Biochemist: The target is an ArsR family transcriptional regulator from Candidatus Woesearchaeota archaeon, and the binder is a nanobody. Both chains are numbered sequentially from their first residue.

Target sequence: MKIKNIIVEIKPLKDVLKEAAGVMEEIKKGRPVKPKEGLSFGSVESFREFFTPRRIELLKVIKHKQPGSIYKLAKLTNRDFKSVAVDINILEKYGLIDTKKVSVNGGYKIKPVFDCDKLRVDIAM

Starting nanobody, our first reference: QVQLVESGGGLVQAEGSLRLSCLVSGDVDSSNAMGWYRQAPGKQREFVARIYAGGLTRYADSVRGRFTISKDNSKKTLYLQMGSLQPEDTAVYYCRLSSLGEYWGQGTQVTVSS

Predicted starting complex, target first:
């Protein structure tokens, strides 16, 4: 799936929690829930803990080099495979990348995919 | 072993509603991204909706505002609430789980009659 823009919002924690509580209330009542189309962080610190320099480097390398596997990505970034796999799993869980199985002789490789035109950060003042 | 089993499909009149369920079994992290795809006869499988950790959701433009994806981690069940159904929504609906690669269910048929 191609994603043109990923929106990241930094806003007061109580607003993040209020939004989550509102969503839970609507689900409980069986009502439609307004789509959440971006990531929200309650602080600059939590944003920095998620968007680490290493994870941002992975996104750039995936987009620029389009490695055929997580193993190749680890070699390109000069990182341990396990460490890279952990970061890829986290990025996938939160919707920043996707992964594909690519058939090879006797099995498959996992190809990371990052097809995003822009990462936009909105900070509520 | 991860298995995905869809249910809740059926025949419904236009403007009607259905709720699809996808039961996840096996050793899988509840925070993995999950979604729904569909395939109409003679067409390619297409994205419908996806839900991620942290509650991020994404929808195909054709279903935005009419469909709602949700997940109950305690029941290991993904849902798709489908409202305002149209004949164009007729398809086999598939559940997908992303876990460094992908897992698919076998699908459930949804038929919307005019």
């Amino acid at each position: 799936m191609k994603i043109k823009n990923i929106i990241v919002e930094i806003k007061p924690l109580k607003d993040v929690l209020k939004e989550a509580a509102g969503v839970m209330e609507e689900i409980k009542k069986g009502r439609p829930v307004k789509p959440k189309e971006g990531l929200s962080f309650g602080s600059v610190e939590s944003f920095r803990e998620f968007f680490t320099p290493r994870r941002i480097e992975l996104l750039k390398v995936i987009k620029h080099k389009q490695p055929g596997s997580i193993y190749k990505l680890a070699k390109l970034t000069n990182r341990d495979f396990k460490s890279v796999a952990v970061d890829i799993n986290i990025l996938e869980k939160y919707g920043l990348i996707d992964t594909k199985k690519v058939s090879v002789n006797g099995g498959y490789k996992i190809k990371p995919v990052f097809d995003c035109d822009k990462l936009r950060v909105d900070i509520a003042m | 072993q991860v298995q995905l089993v869809e249910s809740g499909g059926g025949l419904v009149q236009a403007e009607g509603s259905l709720r699809l369920s996808c039961l996840v079994s096996g050793d899988v992290d509840s925070s993995n991204a999950m979604g729904w795809y569909r395939q109409a006869p003679g067409k390619q499988r297409e994205f419908v909706a996806r839900i991620y950790a942290g509650g991020l959701t994404r929808y195909a433009d054709s279903v935005r505002g009419r469909f709602t994806i949700s997940k109950d981690n305690s029941k290991k069940t993904l849902y798709l609430q489908m409202g305002s159904l149209q004949p164009e929504d007729t398809a086999v609906y598939y559940c997908r789980l992303s876990s460094l690669g992908e897992y698919w269910g076998q699908g459930t048929q949804v038929t919307v009659s005019s």

Structural biologist: The structures are computed models, and whether each change strengthens, weakens or keeps binding is also a computed judgement, not a measurement.

Biochemist: Round one makes two substitutions in the nanobody, A33Q in CDR1 and R58I in CDR2. Better, worse or a tie?

Structural biologist: Worse, by a wide margin, in the prediction. In the reference, the binder's A33 only grazes the target's E92 and K93, while its R58 lies against the target's I3. With both changes, the model can't place either new side chain reliably. Isoleucine gives up arginine's positive charge and reach, which may matter here, but the pair can't be separated. The reference stays.

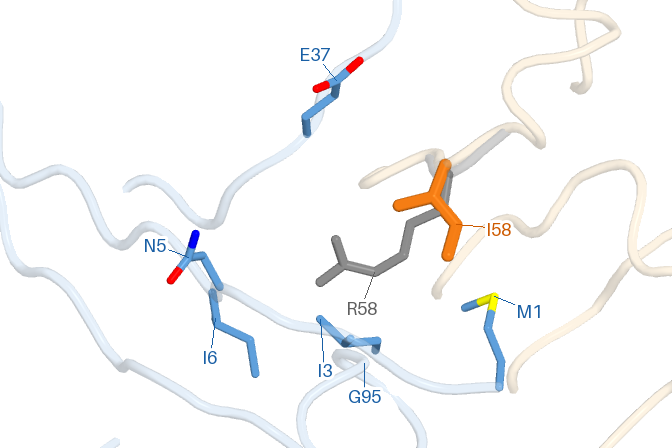
The binder's R58I, with the old side chain in gray, the new one in orange and target residues including I3, E37 and G95 in blue; the variant is laid onto the earlier design's pose. These views use one predicted model apiece and draw its polar contacts as dashes; some don't hold up in repeat predictions, and the text doesn't count them.

Biochemist: Next come N32Y in CDR1 and Y52G in CDR2. Is binding preserved?

Structural biologist: Yes, essentially preserved, as predicted. The binder's Y52 had covered the target's K93, Y94 and G95, and G52 hardly meets them. Y32, however, now rests on K93, where N32 made only slight contact. Elsewhere the binder's D29 loses its salt bridge with K93, while its R58 gains one with the target's D115. One aromatic contact on K93 may be standing in for another. A tie isn't carried forward, so the reference is unchanged.

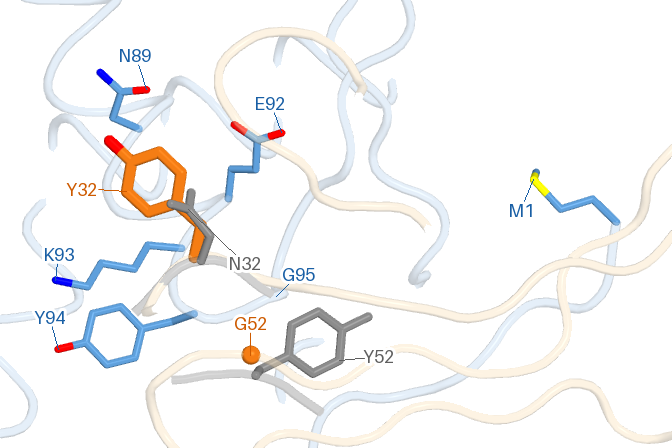
The binder's Y52G and N32Y, shown with target residues including K93, Y94 and G95.

Biochemist: N32Y returns in the next round, this time with A53E in CDR2. In what direction would the pair move binding?

Structural biologist: Downward, according to the prediction. In the reference, A53 pairs backbone to backbone with the target's K93 and sits snugly against K93 and Y94. In the variant, neither Y32 nor E53 has a dependable position. Glutamate's charge could in principle suit K93, but its size may be too much for a spot that alanine fills. N32Y was part of a tie a moment ago, which makes A53E the likelier culprit without proving it. The reference stays.

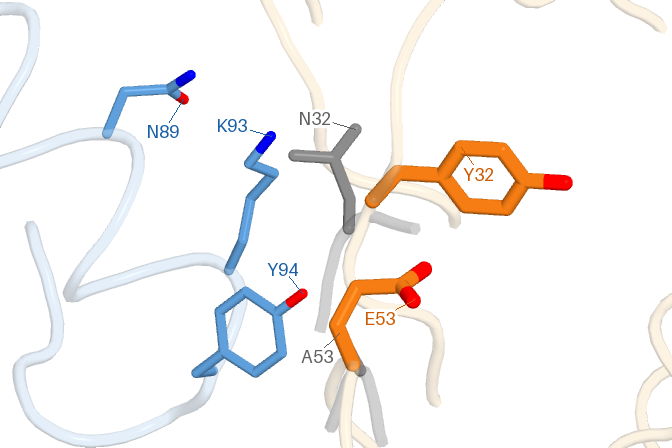
The binder's A53E and N32Y beside the target's N89, K93 and Y94.

Biochemist: Now two CDR2 substitutions, Y52I and G55N. How would you characterise their effect?

Structural biologist: Unfavourable: predicted binding suffers badly. Y52 is the residue lying over the target's K93, Y94 and G95, and G55 just touches the target's K36. Neither replacement is placed with confidence. Isoleucine is greasy but has no aromatic ring, which may be part of the problem; asparagine also adds bulk where there was none. The reference is unchanged.

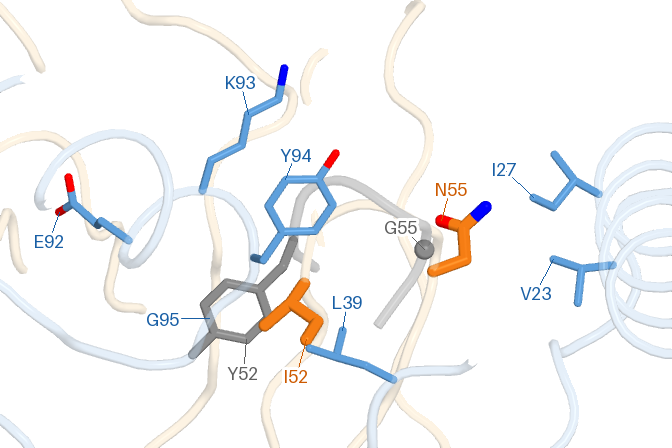
The binder's Y52I and G55N, with target residues including K93, Y94 and G95.

Biochemist: Y59V in CDR2 and G101S in CDR3 are next. Better, worse or a tie?

Structural biologist: A tie, as modelled. That is surprising on contacts alone. Y59 loses its packing on the target's P35, and the backbone hydrogen bond from position 101 to the target's T99 disappears. The binder's S98 and L100 also let go of the target's E92 and N89. In return, R19 hydrogen-bonds to the backbone of the target's I27, and R58 reaches M1. Those gains may offset the losses, but the contacts don't settle it. The reference stays.

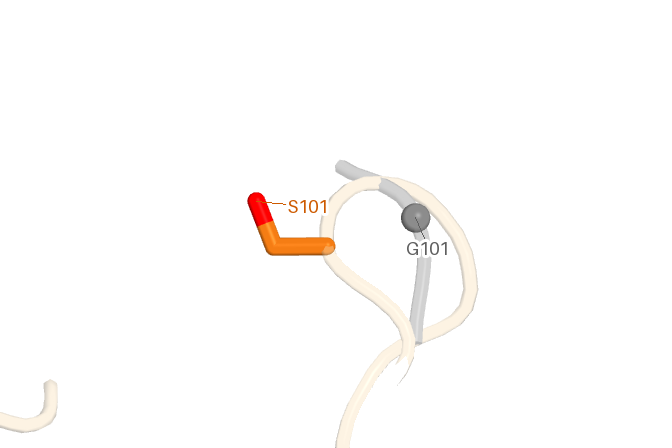
The binder's G101S, with the old binder laid onto the new pose and no target residue close enough to be drawn.

Biochemist: The next pair is A33P in CDR1 and L56I in CDR2. Is binding preserved?

Structural biologist: Preserved and improved, the prediction says. P33 now packs against the target's E92 and K93, which A33 only brushed. I56 keeps L56's contacts with the target's E37 and G38 and adds L39. The binder's R58 also settles against G95. More nonpolar surface in contact is a plausible reason, though the two substitutions share the credit. Both are carried forward, and this design becomes the reference.

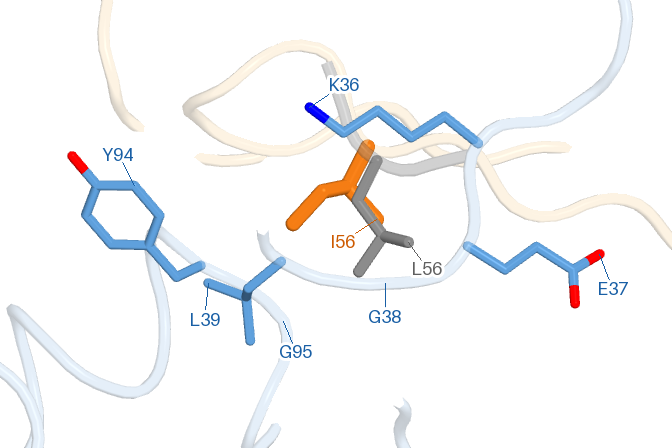
The binder's L56I among target residues K36, E37, G38, L39, Y94 and G95.

Biochemist: On that new reference, try A53M and R58W, both in CDR2. In what direction does binding move?

Structural biologist: Sharply downward, in the computed ranking. M53 keeps everything A53 had: the backbone pairing with the target's K93 and the packing on K93 and Y94. Position 58 changes far more. R58 had packed on the target's M1, I3 and G95, with its side chain hydrogen-bonded to the G95 backbone; W58 packs on K4 instead. Losing arginine's polar, charged end is the likelier cause, although A53M isn't cleared. The reference stays.

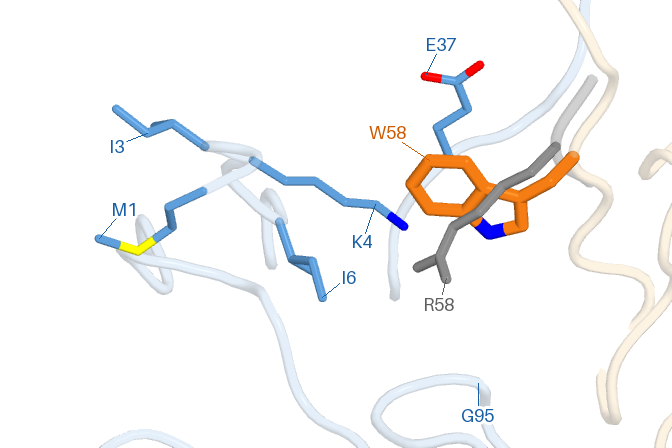
The binder's R58W, with target residues M1, I3, K4, I6, E37 and G95.

Biochemist: Y52E in CDR2 is paired with E102H in CDR3. How would you characterise the effect?

Structural biologist: Unfavourable, and strongly so by prediction. Y52 covers the target's K93, Y94 and G95, while E102 makes a backbone hydrogen bond to the target's K101. Neither E52 nor H102 gets a trustworthy placement. The swap puts a charge where an aromatic ring had been and removes an acid from beside a lysine; either could hurt. The reference is unchanged.

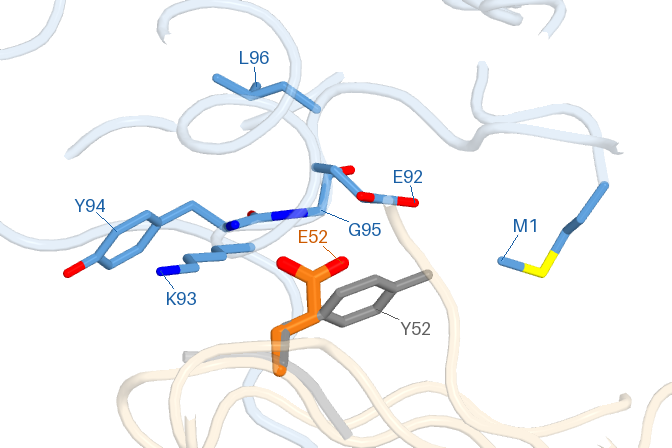
The binder's Y52E laid onto the earlier design's pose, with target residues including K93, Y94 and G95.

Biochemist: Position 52 again, now Y52F, together with R96Y in CDR3. Better, worse or a tie?

Structural biologist: Better, as predicted. F52 keeps the aromatic ring and its packing on the target's Y94 and G95, though not on K93. R96 had a salt bridge with the target's D98 and a hydrogen bond to the T99 backbone; Y96 has no steady contact with the target. Elsewhere, the binder's R50 packs on M1 and its S98 hydrogen-bonds to E92. Phenylalanine may suit this spot by dropping a polar hydroxyl, but the pair isn't separated. Both are carried forward in the new reference.

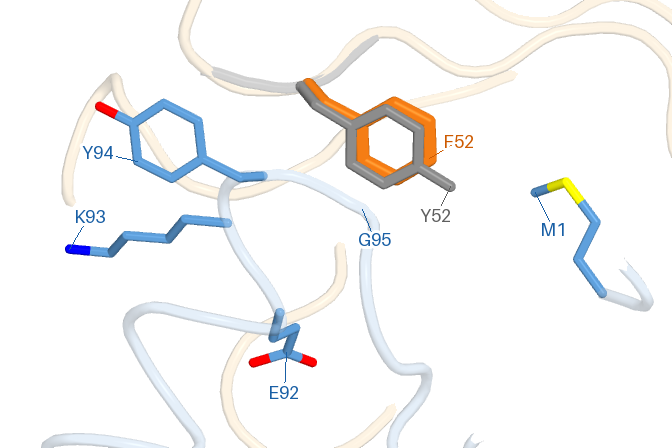
The binder's Y52F beside the target's M1, E92, K93, Y94 and G95.

Biochemist: Two tryptophans go into CDR2: G54W and T57W. Is binding preserved?

Structural biologist: No, it is predicted to be greatly reduced. G54's backbone hydrogen bond to the target's K36 is gone, and W54 finds no steady partner. W57 keeps the backbone pairing with K36 and even packs on the target's V23, I27 and V33. Yet the binder's S31 comes off K93 and its F52 comes off Y94. Two large side chains may be pushing the loop out of place. The reference stays.

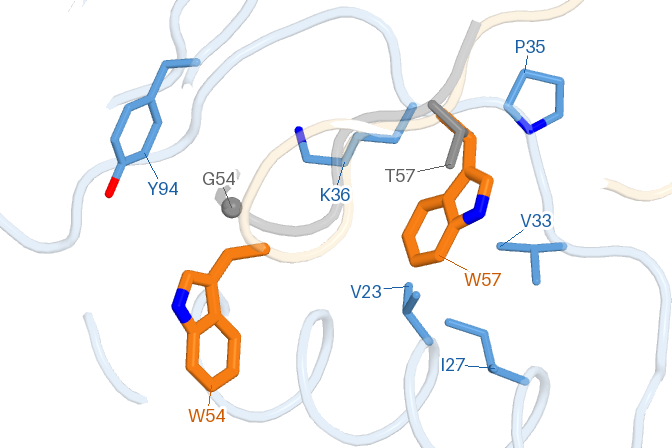
The binder's T57W and G54W near the target's V23, I27, V33, P35, K36 and Y94.

Biochemist: More tryptophan: D29W in CDR1 and I56W in CDR2. In what direction does binding go?

Structural biologist: Far downward, by prediction. D29's salt bridge with the target's K93 is lost, and W29 touches nothing steadily. W56 still packs on the target's E37, G38 and L39, and hydrogen-bonds to the backbone of Y94. But the binder's R58 loses both its packing on G95 and its bond to that residue's backbone. The missing negative charge opposite K93 is one sensible reason; the bulk at 56 may be another. The reference is unchanged.

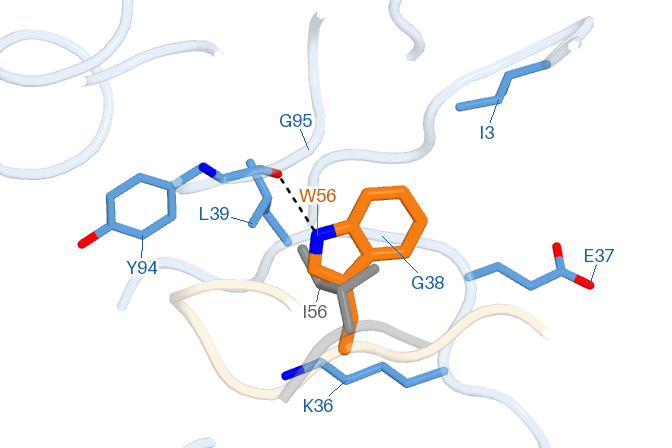
The binder's I56W with target residues including E37, G38, L39 and Y94.

Biochemist: Y59L in CDR2 comes with E102R in CDR3. How would you characterise this one?

Structural biologist: Unfavourable: modelled binding suffers, though less drastically than in the previous round. L59 still packs on the target's P35, as Y59 did. R102 forms a salt bridge with the target's D98, but position 102 loses its backbone hydrogen bond to K101. The binder's L100 also leaves N89. Putting a positive charge near the target's K100 and K101 may cost more than the new salt bridge returns. The reference stays.

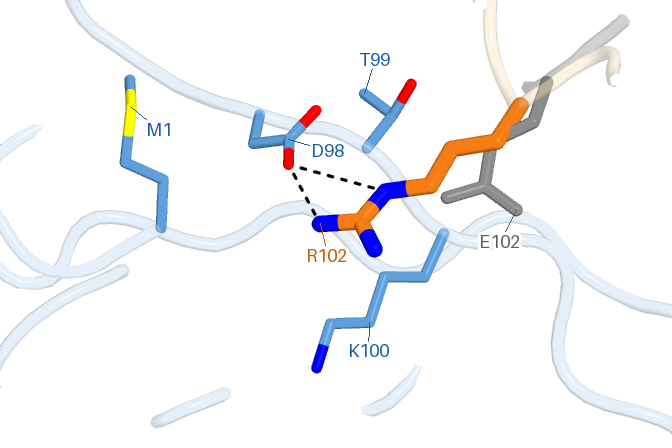
The binder's E102R beside the target's M1, D98, T99 and K100.

Biochemist: Back to CDR2 with F52I and I56L, the second restoring the starting residue. Better, worse or a tie?

Structural biologist: Worse, and by a large margin in the prediction. F52 packs on the target's Y94 and G95, and I56 on E37, G38, L39 and Y94. Neither replacement is positioned reliably. Leucine served at 56 in the starting design, so losing the aromatic ring at 52 is the stronger suspect, though only an inference. The reference is unchanged.

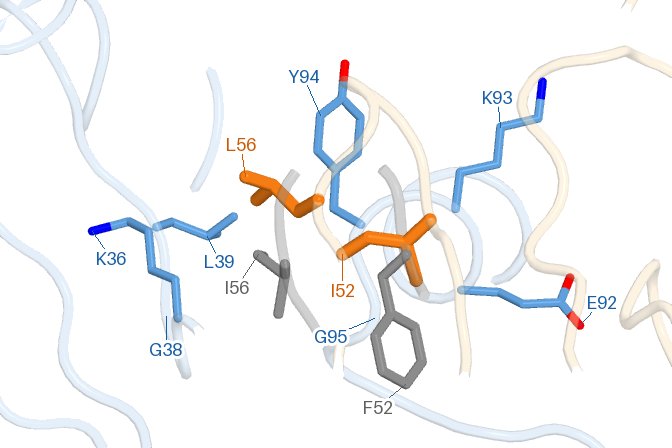
The binder's F52I and I56L, with target residues including G38, L39, Y94 and G95.

Biochemist: D29E in CDR1 is joined by Y96R in CDR3, which brings back the starting arginine. Is binding preserved?

Structural biologist: Preserved and improved, as predicted. E29 keeps D29's salt bridge with the target's K93. R96 regains the salt bridge with D98 and the side-chain hydrogen bond to the T99 backbone, where Y96 had no steady contact. The binder's S98 loses its hydrogen bond to E92. Restored charge pairing at D98 is a reasonable explanation, but D29E may contribute too. Both are carried forward, giving a new reference.

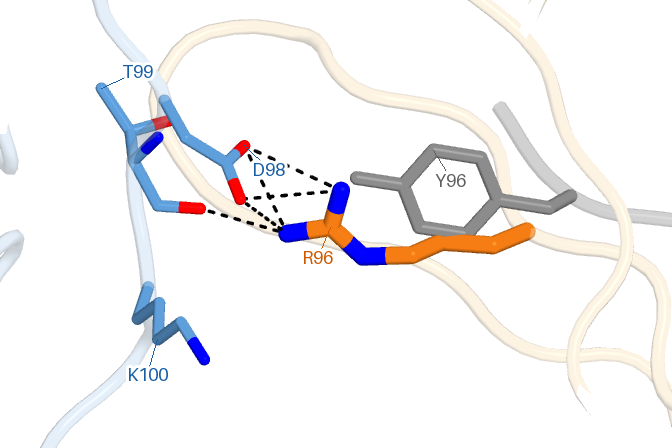
The binder's Y96R with the target's D98, T99 and K100.

Biochemist: Now E29D undoes the CDR1 substitution, alongside E102D in CDR3. In what direction does binding move?

Structural biologist: Well downward, in the computed result. D29 still forms the salt bridge with the target's K93. E102, however, had packed on the target's K100 and hydrogen-bonded to K101 through both backbone and side chain; D102 holds no steady contact. The whole nanobody shifts, and P33 comes off E92. Aspartate has the same charge but a shorter side chain, so reach may matter at 102. The reference stays.

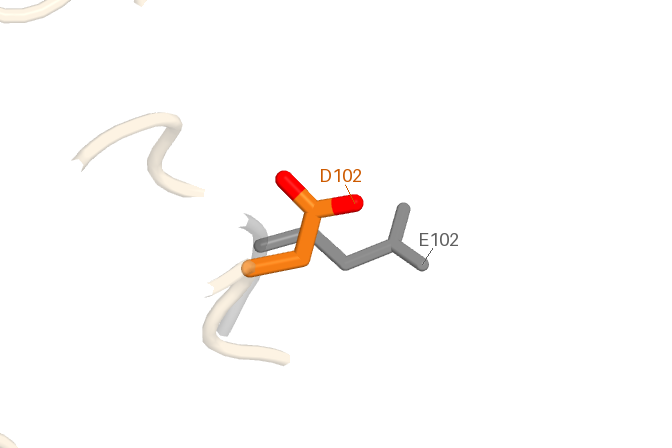
The binder's E102D, with the old binder laid onto the new pose and no target residue close enough to be drawn.

Biochemist: F52K in CDR2 and G101I in CDR3 follow. How would you characterise them?

Structural biologist: Unfavourable, with a large predicted loss. F52 had packed on the target's Y94 and G95, and G101 had made a backbone hydrogen bond to T99. The model is unsure of both new residues. Lysine at 52 brings a positive charge close to the target's K93, a likely source of repulsion, but bulky isoleucine at 101 may share the blame. The reference is unchanged.

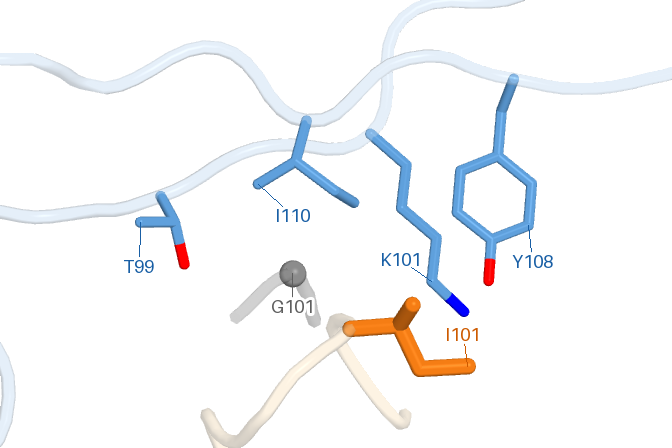
The binder's G101I laid onto the earlier design's pose, near the target's T99, K101, Y108 and I110.

Biochemist: R50K and I56T both sit in CDR2. Better, worse or a tie?

Structural biologist: Much worse, by prediction. K50 keeps R50's salt bridge with the target's D98. T56 still packs on E37 and G38 and gains a hydrogen bond to the G38 backbone, but it loses L39 and Y94. Trading a greasy side chain for a smaller, more polar one probably hurts at this spot. R50K could still contribute, since a surviving contact doesn't prove equal strength. The reference stays.

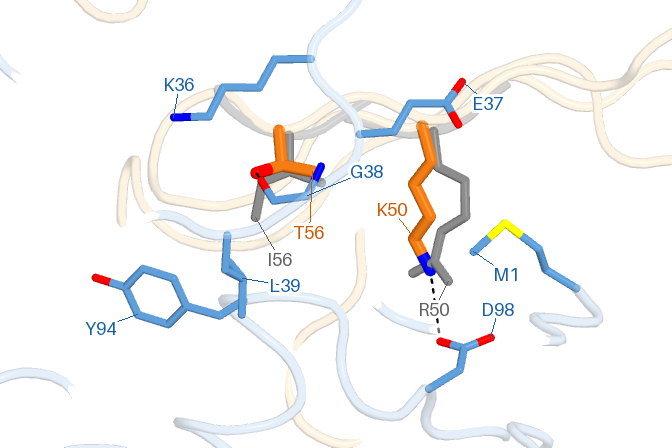
The binder's I56T and R50K, with target residues including E37, G38, L39, Y94 and D98.

Biochemist: N32S in CDR1 and S99G in CDR3 affect two residues at the edge of the contact. Is binding preserved?

Structural biologist: No, it is predicted to be much reduced. N32 had only slight contact with the target's K93, and S99 with E92; their replacements have none that is steady. The larger change is indirect: the nanobody shifts, S31 and P33 lose their packing on K93 and E92, and R96 loses its salt bridge with D98. The direct contacts don't explain why such small substitutions would do this. The reference is unchanged.

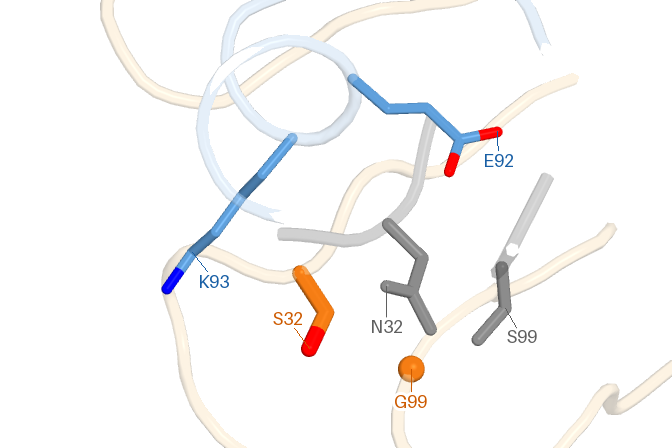
The binder's N32S and S99G beside the target's E92 and K93.

Biochemist: F52W and R58Y, both in CDR2. In what direction does binding move?

Structural biologist: Strongly downward, as modelled. F52 had packed on the target's Y94 and G95; R58 had packed on M1, I3 and G95 and hydrogen-bonded to the G95 backbone. Neither new side chain is placed with confidence. Tryptophan is aromatic but larger, so it may simply not fit, while tyrosine lacks arginine's charge. The reference stays.

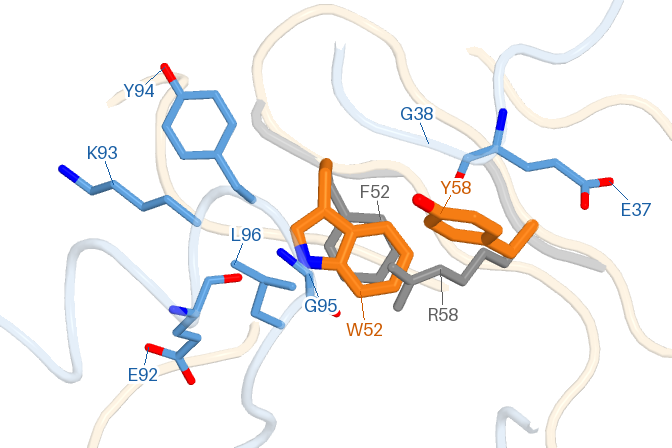
The binder's R58Y and F52W laid onto the earlier design's pose, with target residues including K93, Y94 and G95.

Biochemist: Which design is the overall best, then?

Structural biologist: The reference carrying D29E, A33P, Y52F and L56I, with R96 back in place. It is predicted to bind far better than the start.

Best design: QVQLVESGGGLVQAEGSLRLSCLVSGDVESSNPMGWYRQAPGKQREFVARIFAGGITRYADSVRGRFTISKDNSKKTLYLQMGSLQPEDTAVYYCRLSSLGEYWGQGTQVTVSS

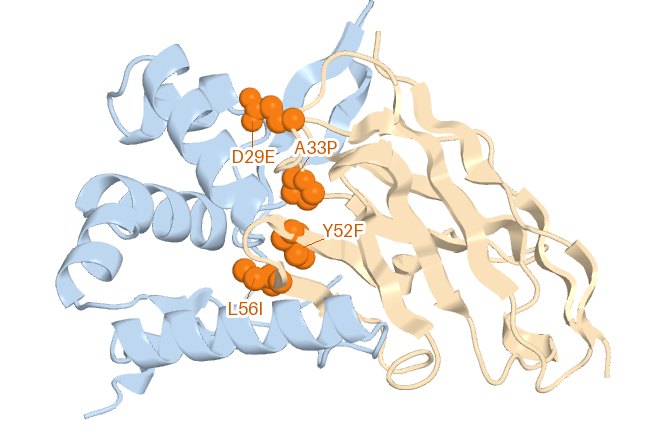
The whole complex, with the target in pale blue, the binder in pale orange and the side chains that differ from the start as orange spheres.

Biochemist: What does this target want from a binder?

Structural biologist: The predictions favor matching its charges around a snug, mostly nonpolar centre. In the binder's CDR1, keep an acid at 29 for the target's K93; aspartate and glutamate both make that salt bridge. Proline at 33 is favored, while glutamine there appears in a much weaker pair.

In CDR2, phenylalanine at 52 looks best, with tyrosine workable. Isoleucine, glutamate, lysine and tryptophan all sit in losing pairs, though glycine ties alongside N32Y, so a ring isn't strictly required. Keep alanine at 53, and isoleucine at 56 to cover E37, G38, L39 and Y94. Keep arginine at 58: isoleucine, tryptophan and tyrosine all coincide with large losses. Position 59 seems more forgiving, since valine appears in a tie.

In CDR3, glutamate at 102 suits K100 and K101; histidine, arginine and even aspartate accompany losses. Arginine at 96 can pair with D98, but tyrosine there was also part of an improved design, so its value is less certain. Glycine at 101 tolerates serine in a tie, whereas isoleucine comes with a large loss.

Avoid bulk at 54 and 57, and extra positive charge near K93, K100 and K101. Because substitutions came in pairs, these are leanings to test one at a time, not settled rules.